# A helical minibinder against a 4Fe-4S ferredoxin-type protein

The target, a bacterial 4Fe-4S ferredoxin-type domain-containing protein: MSNEIVEVDFQLPAIKVINHLCKGCGLCIEHCPKNCIEFSGKFNQLGYDYAQYNGEGCTGCSICFYACPEPGAIEVYKKVKGE

The starting binder, 93 residues long: SRYNRMRRLLARLHDAMERAVETGDVKEAAILMHDILEMMPDYEAEREFKRGFGELIQYHHLARKDPRFRRRYRRVLRRFRREGLRLIDMMEQ

A model of the two together, with the target as the first chain:
Amino acid sequence: MSNEIVEVDFQLPAIKVINHLCKGCGLCIEHCPKNCIEFSGKFNQLGYDYAQYNGEGCTGCSICFYACPEPGAIEVYKKVKGE
Amino acid sequence: SRYNRMRRLLARLHDAMERAVETGDVKEAAILMHDILEMMPDYEAEREFKRGFGELIQYHHLARKDPRFRRRYRRVLRRFRREGLRLIDMMEQ
Repeated sequence: MSNEIVEVDFQLPAIKVINHLCKGCGLCIEHCPKNCIEFSGKFNQLGYDYAQYNGEGCTGCSICFYACPEPGAIEVYKKVKGE
Repeated sequence: SRYNRMRRLLARLHDAMERAVETGDVKEAAILMHDILEMMPDYEAEREFKRGFGELIQYHHLARKDPRFRRRYRRVLRRFRREGLRLIDMMEQ
């Protein structure tokens, strides 16, 4: 099996937290309807316990993106509609 | 009807967000927000609700931290419900 198939091991939809922009407010965690986001237990250069996607369950609803007060700190990846 | 179910979900969301200012528990509201988005008929409607949800979440957060924002939060919540009902009415027509 090709390692190119490993990229299909992650499942879309998904979210990504841009670690150095997160200030650890927890709004994305609290408002994730699928409980897909958690505190990392790690600290960025600003000293915040940044949020992270836990790897499964995301529906791509984007509530976390709109909840986050830090511009650009959350990215939402959705499946491209296929034929 | 689907639009009446949307209206019921919107009413439940309003009540959940009102309770959440006192309790701090937003999980019911988050589930309701997700359920409302699942019912939107197109991207434009979905985007309008998402923008409104973001505003509610941020004002709720402010009102939890500072009681001086509670009147503002309640005003934002009422406006959101009013606009949501208007959008549902437009979609139904």

The site combined helical target residues (L27, E30, H31, I63, Y66, A67) with loops carrying P33, T59 and C61. The binder's helix 2 lay across target H31, P33, C61 and I63, while helix 3 reached target L27, Y66 and A67.

All structures and binding effects here were computed, not measured, and may be mistaken. Each mutant was built from and compared with the best design so far, called the reference. Mutations always refer to the binder.

## The helices facing target C61, I63 and Y66

Taken alone, the L37->H + K50->A mutant was predicted to bind less tightly than the reference. Binder position 37 traded packing on target I63 for C61, while A50 kept target Y66 but lost S62. Removing a leucine from a hydrophobic partner was a plausible cost, though either mutation could have been responsible.

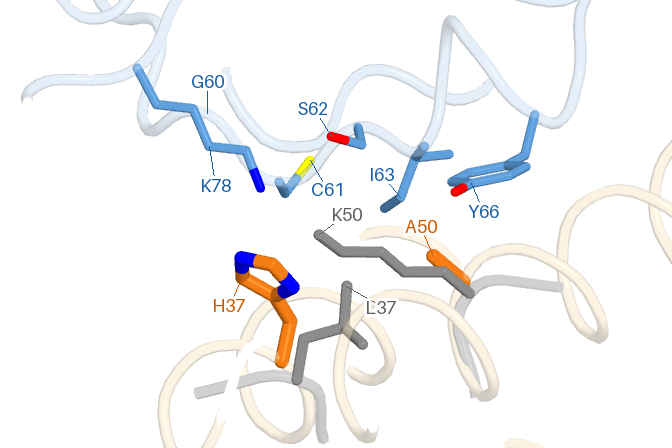
L37->H + K50->A near target C61, S62, I63 and Y66, with old side chains gray, new ones orange and target residues blue. These views use one predicted model apiece and draw its polar contacts as dashes; the text counts only contacts that most of the models share.

The computed verdict on H34->W + K50->M was a probable loss in affinity. Binder H34 had rested against target P33, T59 and C61 and hydrogen-bonded to T59. Tryptophan reached target K34 but gave up that bond and C61, while binder M50 exchanged target S62 for I63. The added hydrophobic bulk may have been poor compensation for histidine's polar fit.

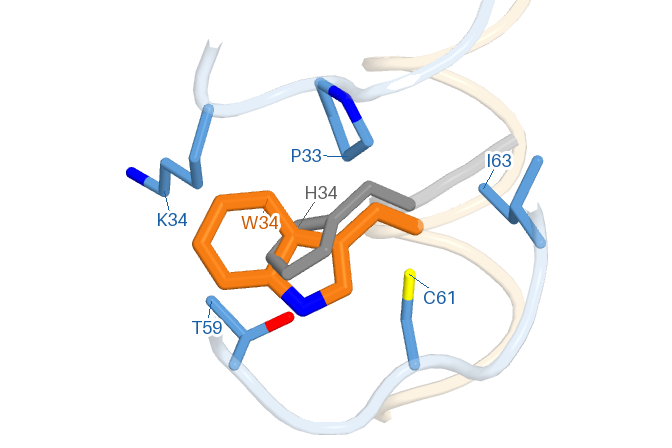
H34->W beside target P33, K34, T59 and C61.

For H34->N + Q58->S, predicted binding was far lower. The mutant could not be placed reliably on the target, so its contacts were unknown. Both mutations shortened hydrogen-bonding side chains: binder H34 had bonded to target T59, and binder Q58 to the backbone of target Y66 and A67.

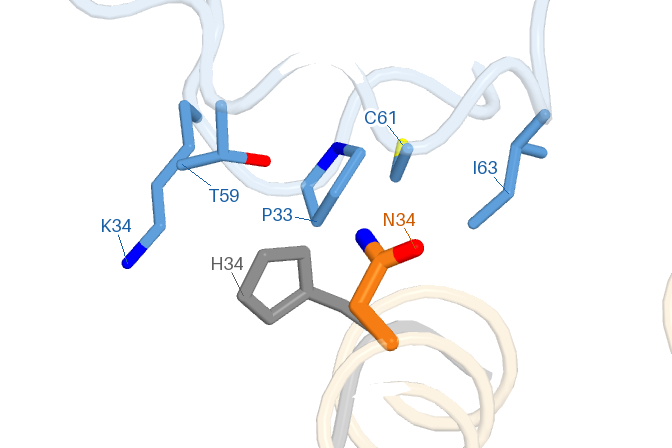
H34->N laid onto the reference pose, near target P33, T59 and C61.

The R47->E + F53->V mutant was expected to bind more tightly, and it became the reference. Binder R47 had only grazed target Y66, whereas glutamate, a good acceptor for a tyrosine hydroxyl, hydrogen-bonded to it. Binder V53 brushed target I63 where phenylalanine had made no lasting contact, and binder M33 loosened from I63. The new bond may have helped, but neither mutation was tested alone.

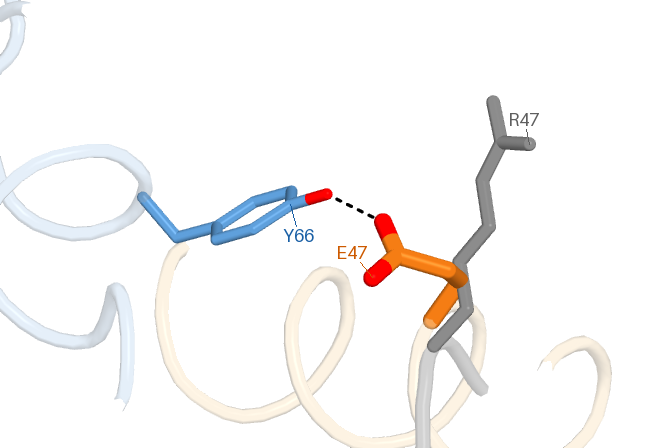
R47->E beside target Y66.

The prediction for L37->R was probably a large loss in affinity. Leucine had packed against target I63, and with arginine no dependable binding arrangement emerged. As with the earlier histidine, a polar side chain appeared ill suited to this hydrophobic spot.

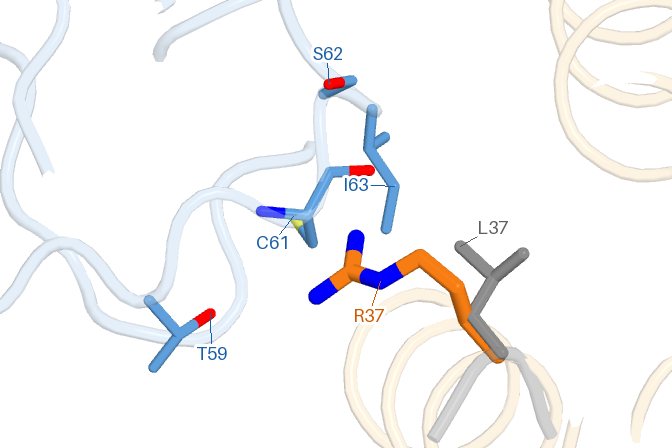
L37->R laid onto the reference pose, near target C61, S62 and I63.

## Helix 2 and the loop before it

For V26->Y + M33->Y, modelled binding fell sharply. Binder V26 had packed against target E30 and H31, and binder M33 had lightly touched target I63. Two aromatic rings may have crowded the interface, but the mutant's placement was too uncertain to tell.

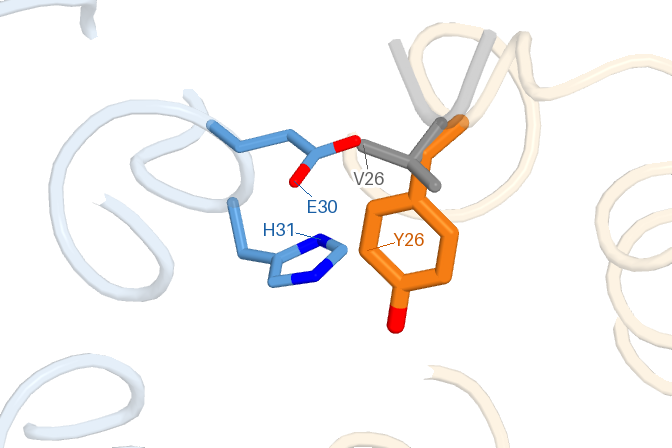
V26->Y beside target E30 and H31.

On its own, E38->M was predicted to tighten binding, and it was carried forward. Glutamate had found no stable partner, while methionine packed against target C61, although binder K50 lost its packing on target S62. A flexible, nonpolar side chain probably suited the cysteine's surroundings better than a carboxylate did.

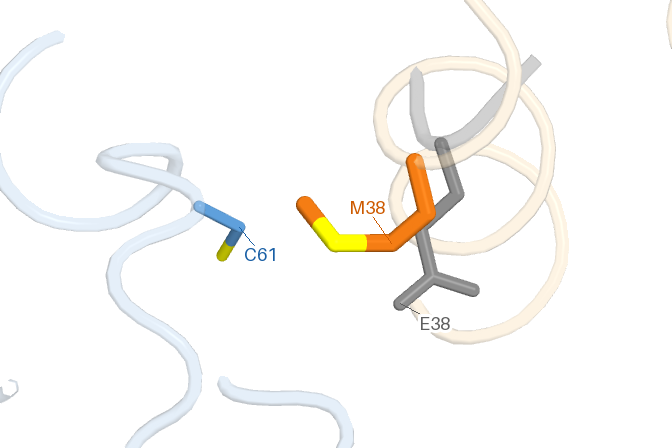
E38->M beside target C61.

The computed reading of H34->E was a likely steep drop in affinity. Glutamate kept a hydrogen bond to target T59 and added a salt bridge to target K34, but it no longer packed on T59, and binder M38 came away from target C61. The cost of partly burying a charge may have outweighed the new ion pair.

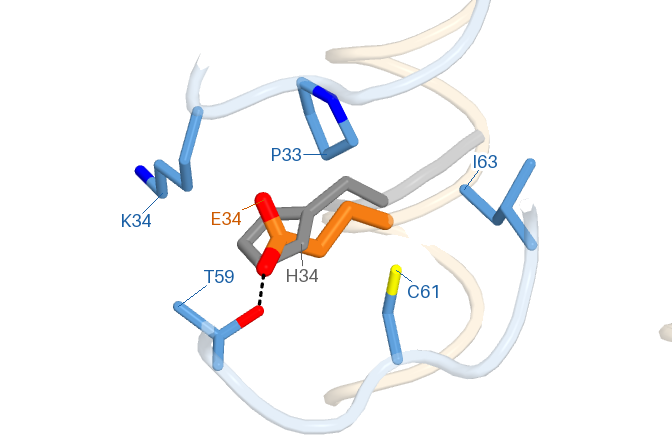
H34->E among target P33, K34, T59 and C61.

For A30->V, predicted binding was lower. Alanine had rested on target H31, and valine also reached target P33. Over on helix 3, however, binder R51 lost its packing on target Y66, binder Q58 its bond to that residue's backbone, and binder I57 its packing on target L27. The branched side chain seemed to act as a wedge.

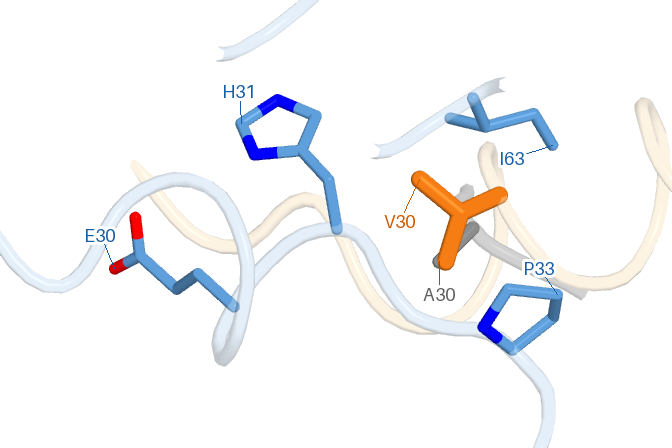
A30->V beside target H31 and P33.

Taken as a pair, V26->Q + A30->I was expected to bind far less tightly than the reference. Binder Q26 hydrogen-bonded to target H31 but left E30, while binder I30 added target P33. Despite new polar contacts with target S62 and K78, binder E47 and R51 lost their hold on target Y66, as did binder I57 on target L27. The resemblance to A30->V suggested crowding again.

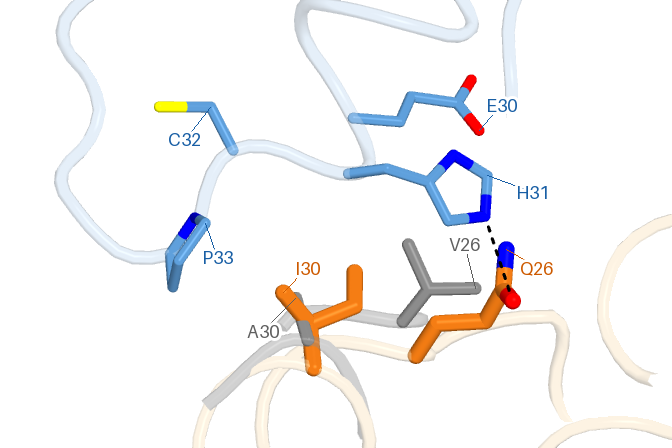
V26->Q + A30->I near target E30, H31, C32 and P33.

## Around target H31 and A67

The forecast for V26->M + I57->V was probably a large loss in affinity. Binder M26 kept target H31 but lost E30. Binder I57 had spanned target L27, H31 and A67, and valine, one carbon smaller, fell short of L27. Binder R51 also slipped off target Y66. Thinner packing was a likely cause, though the two mutations could not be separated.

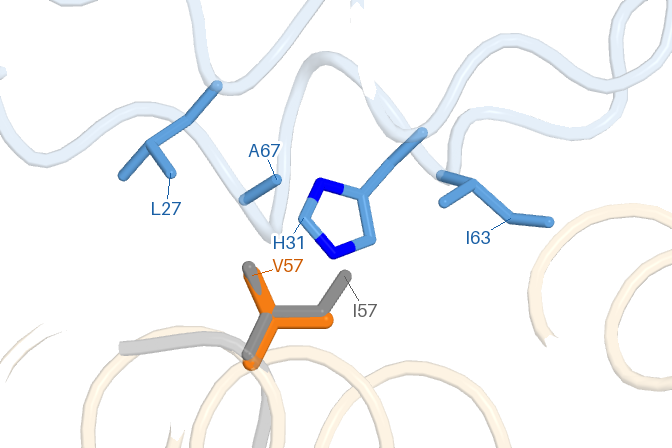
I57->V among target L27, H31 and A67.

For Q58->K + Y59->F, predicted binding held about steady, and the reference stayed. Lysine replaced glutamine's bonds to the target backbone with glancing contacts from Y66 through P69. Binder position 59 had no stable contact before or after. Those hydrogen bonds were apparently dispensable in this setting.

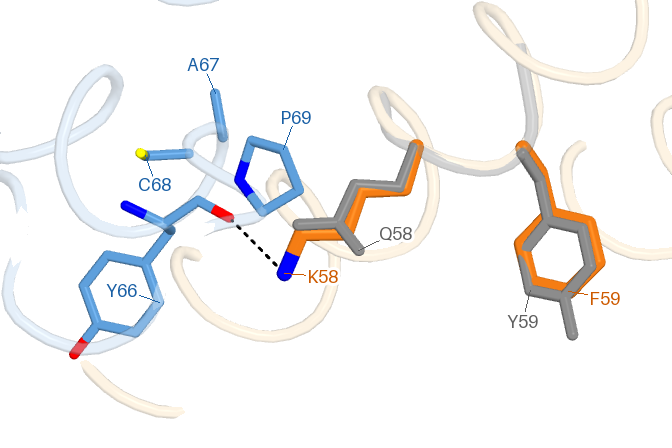
Q58->K + Y59->F near target Y66, A67, C68 and P69.

The K27->E + A30->Q mutant was modelled as binding much more weakly than the reference. Binder position 27 lost its hydrogen bond to target N35. Binder Q30 kept target H31, reached P33 and bonded to the C32 backbone, but binder H34 lost both target T59 and C61. Gains here and on helix 3 seemingly could not offset the disruption along helix 2.

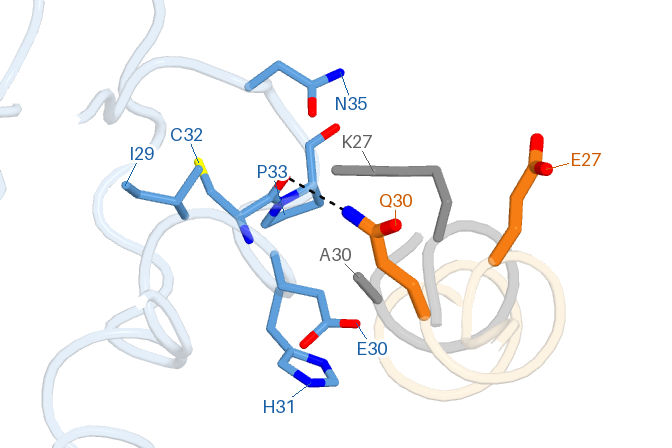
K27->E + A30->Q near target H31, C32, P33 and N35.

The computed verdict on A30->Q + I57->Q was a probable large loss in affinity. Both original residues had packed against target H31, and the mutant settled into no trustworthy pose. Enlarging position 30 and making position 57 polar could each have contributed.

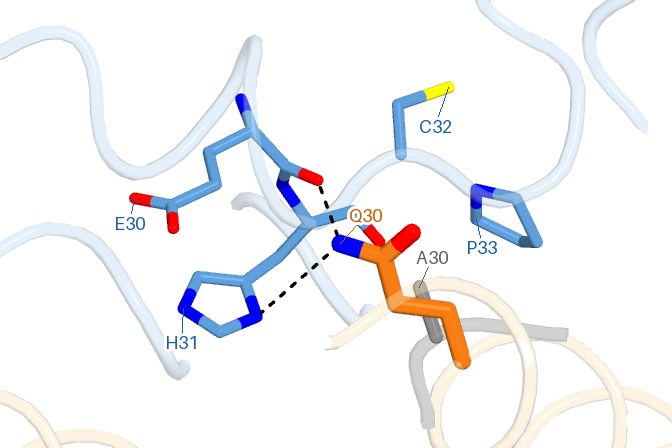
A30->Q beside target H31, C32 and P33.

For A30->T + Q58->F, expected binding was lower. Threonine extended alanine's contact with target H31 to C32 and P33, while phenylalanine lost the bonds to the target backbone and found no lasting replacement. Since the lysine mutant had tolerated losing those bonds, bulk at position 30 was the likelier, though unproven, cause.

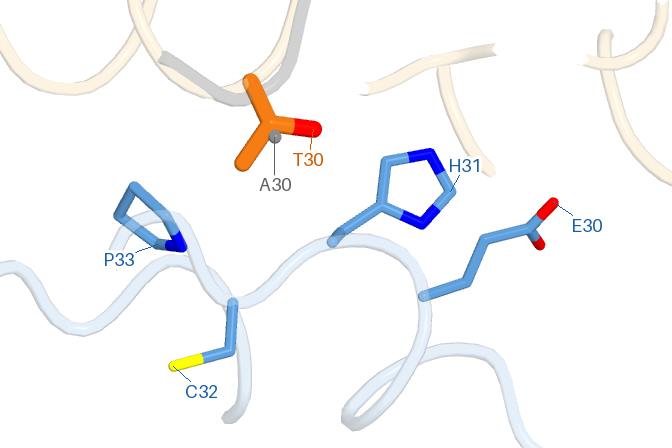
A30->T beside target H31, C32 and P33.

Taken together, V26->T + K50->G was predicted to bind more tightly, and it became the reference. Threonine, similar in shape to valine, kept the packing on target E30 and H31 and added hydrogen bonds to the side chain and backbone of E30. Glycine only skimmed target Y66 but removed a positive charge near target K78, which formed a salt bridge with binder E46.

Elsewhere, binder M33 regained target I63, binder H34 stopped packing on target T59, and binder E47 and Q58 lost their bonds to target Y66. Both the new hydroxyl and reduced repulsion were plausible benefits, although earlier pairs that removed binder K50 had fared worse.

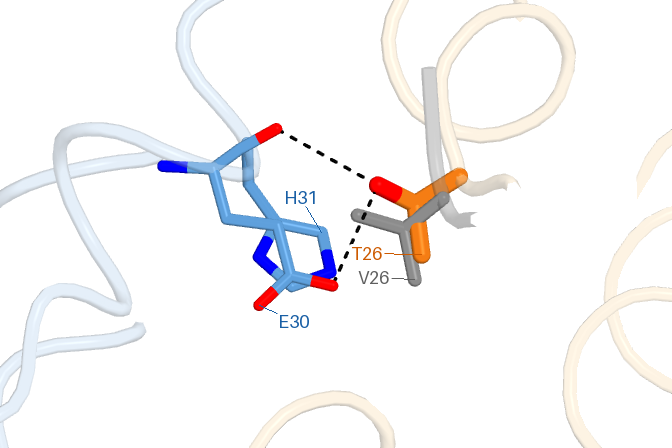
V26->T beside target E30 and H31.

## The whole interface

The best design carried V26->T + E38->M + R47->E + K50->G + F53->V. Its interface was modelled with confidence, and its predicted binding was far better than that of the start.

Its sequence: SRYNRMRRLLARLHDAMERAVETGDTKEAAILMHDILMMMPDYEAEEEFGRGVGELIQYHHLARKDPRFRRRYRRVLRRFRREGLRLIDMMEQ

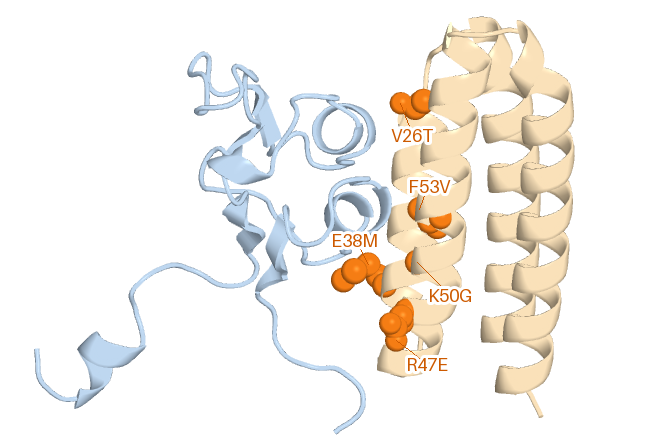
The final complex, with the target pale blue, the binder pale orange and side chains that differ from the start as orange spheres.

## What this target wants from a binder

The predictions favored a compact center: alanine at binder position 30 against target H31 and P33, and histidine at 34, packed on target P33 and C61 and bonded to T59. Around it they favored nonpolar side chains, with leucine at 37 on target I63, methionine at 38 on target C61, and isoleucine at 57 across target L27, H31 and A67.

On the less direct evidence of paired mutations, they favored a small hydroxyl-bearing residue at binder position 26 beside target E30, together with glycine at 50, and glutamate at 47 together with valine at 53. Position 58 tolerated lysine.

They disfavored every enlargement tried at binder position 30, every replacement at 34, and polar or charged residues at 37. Pairs that put a long side chain at 26, reversed the charge at 27, or made 57 smaller or polar also fared poorly. Above all, they argued against adding a local contact at the expense of the packing around it.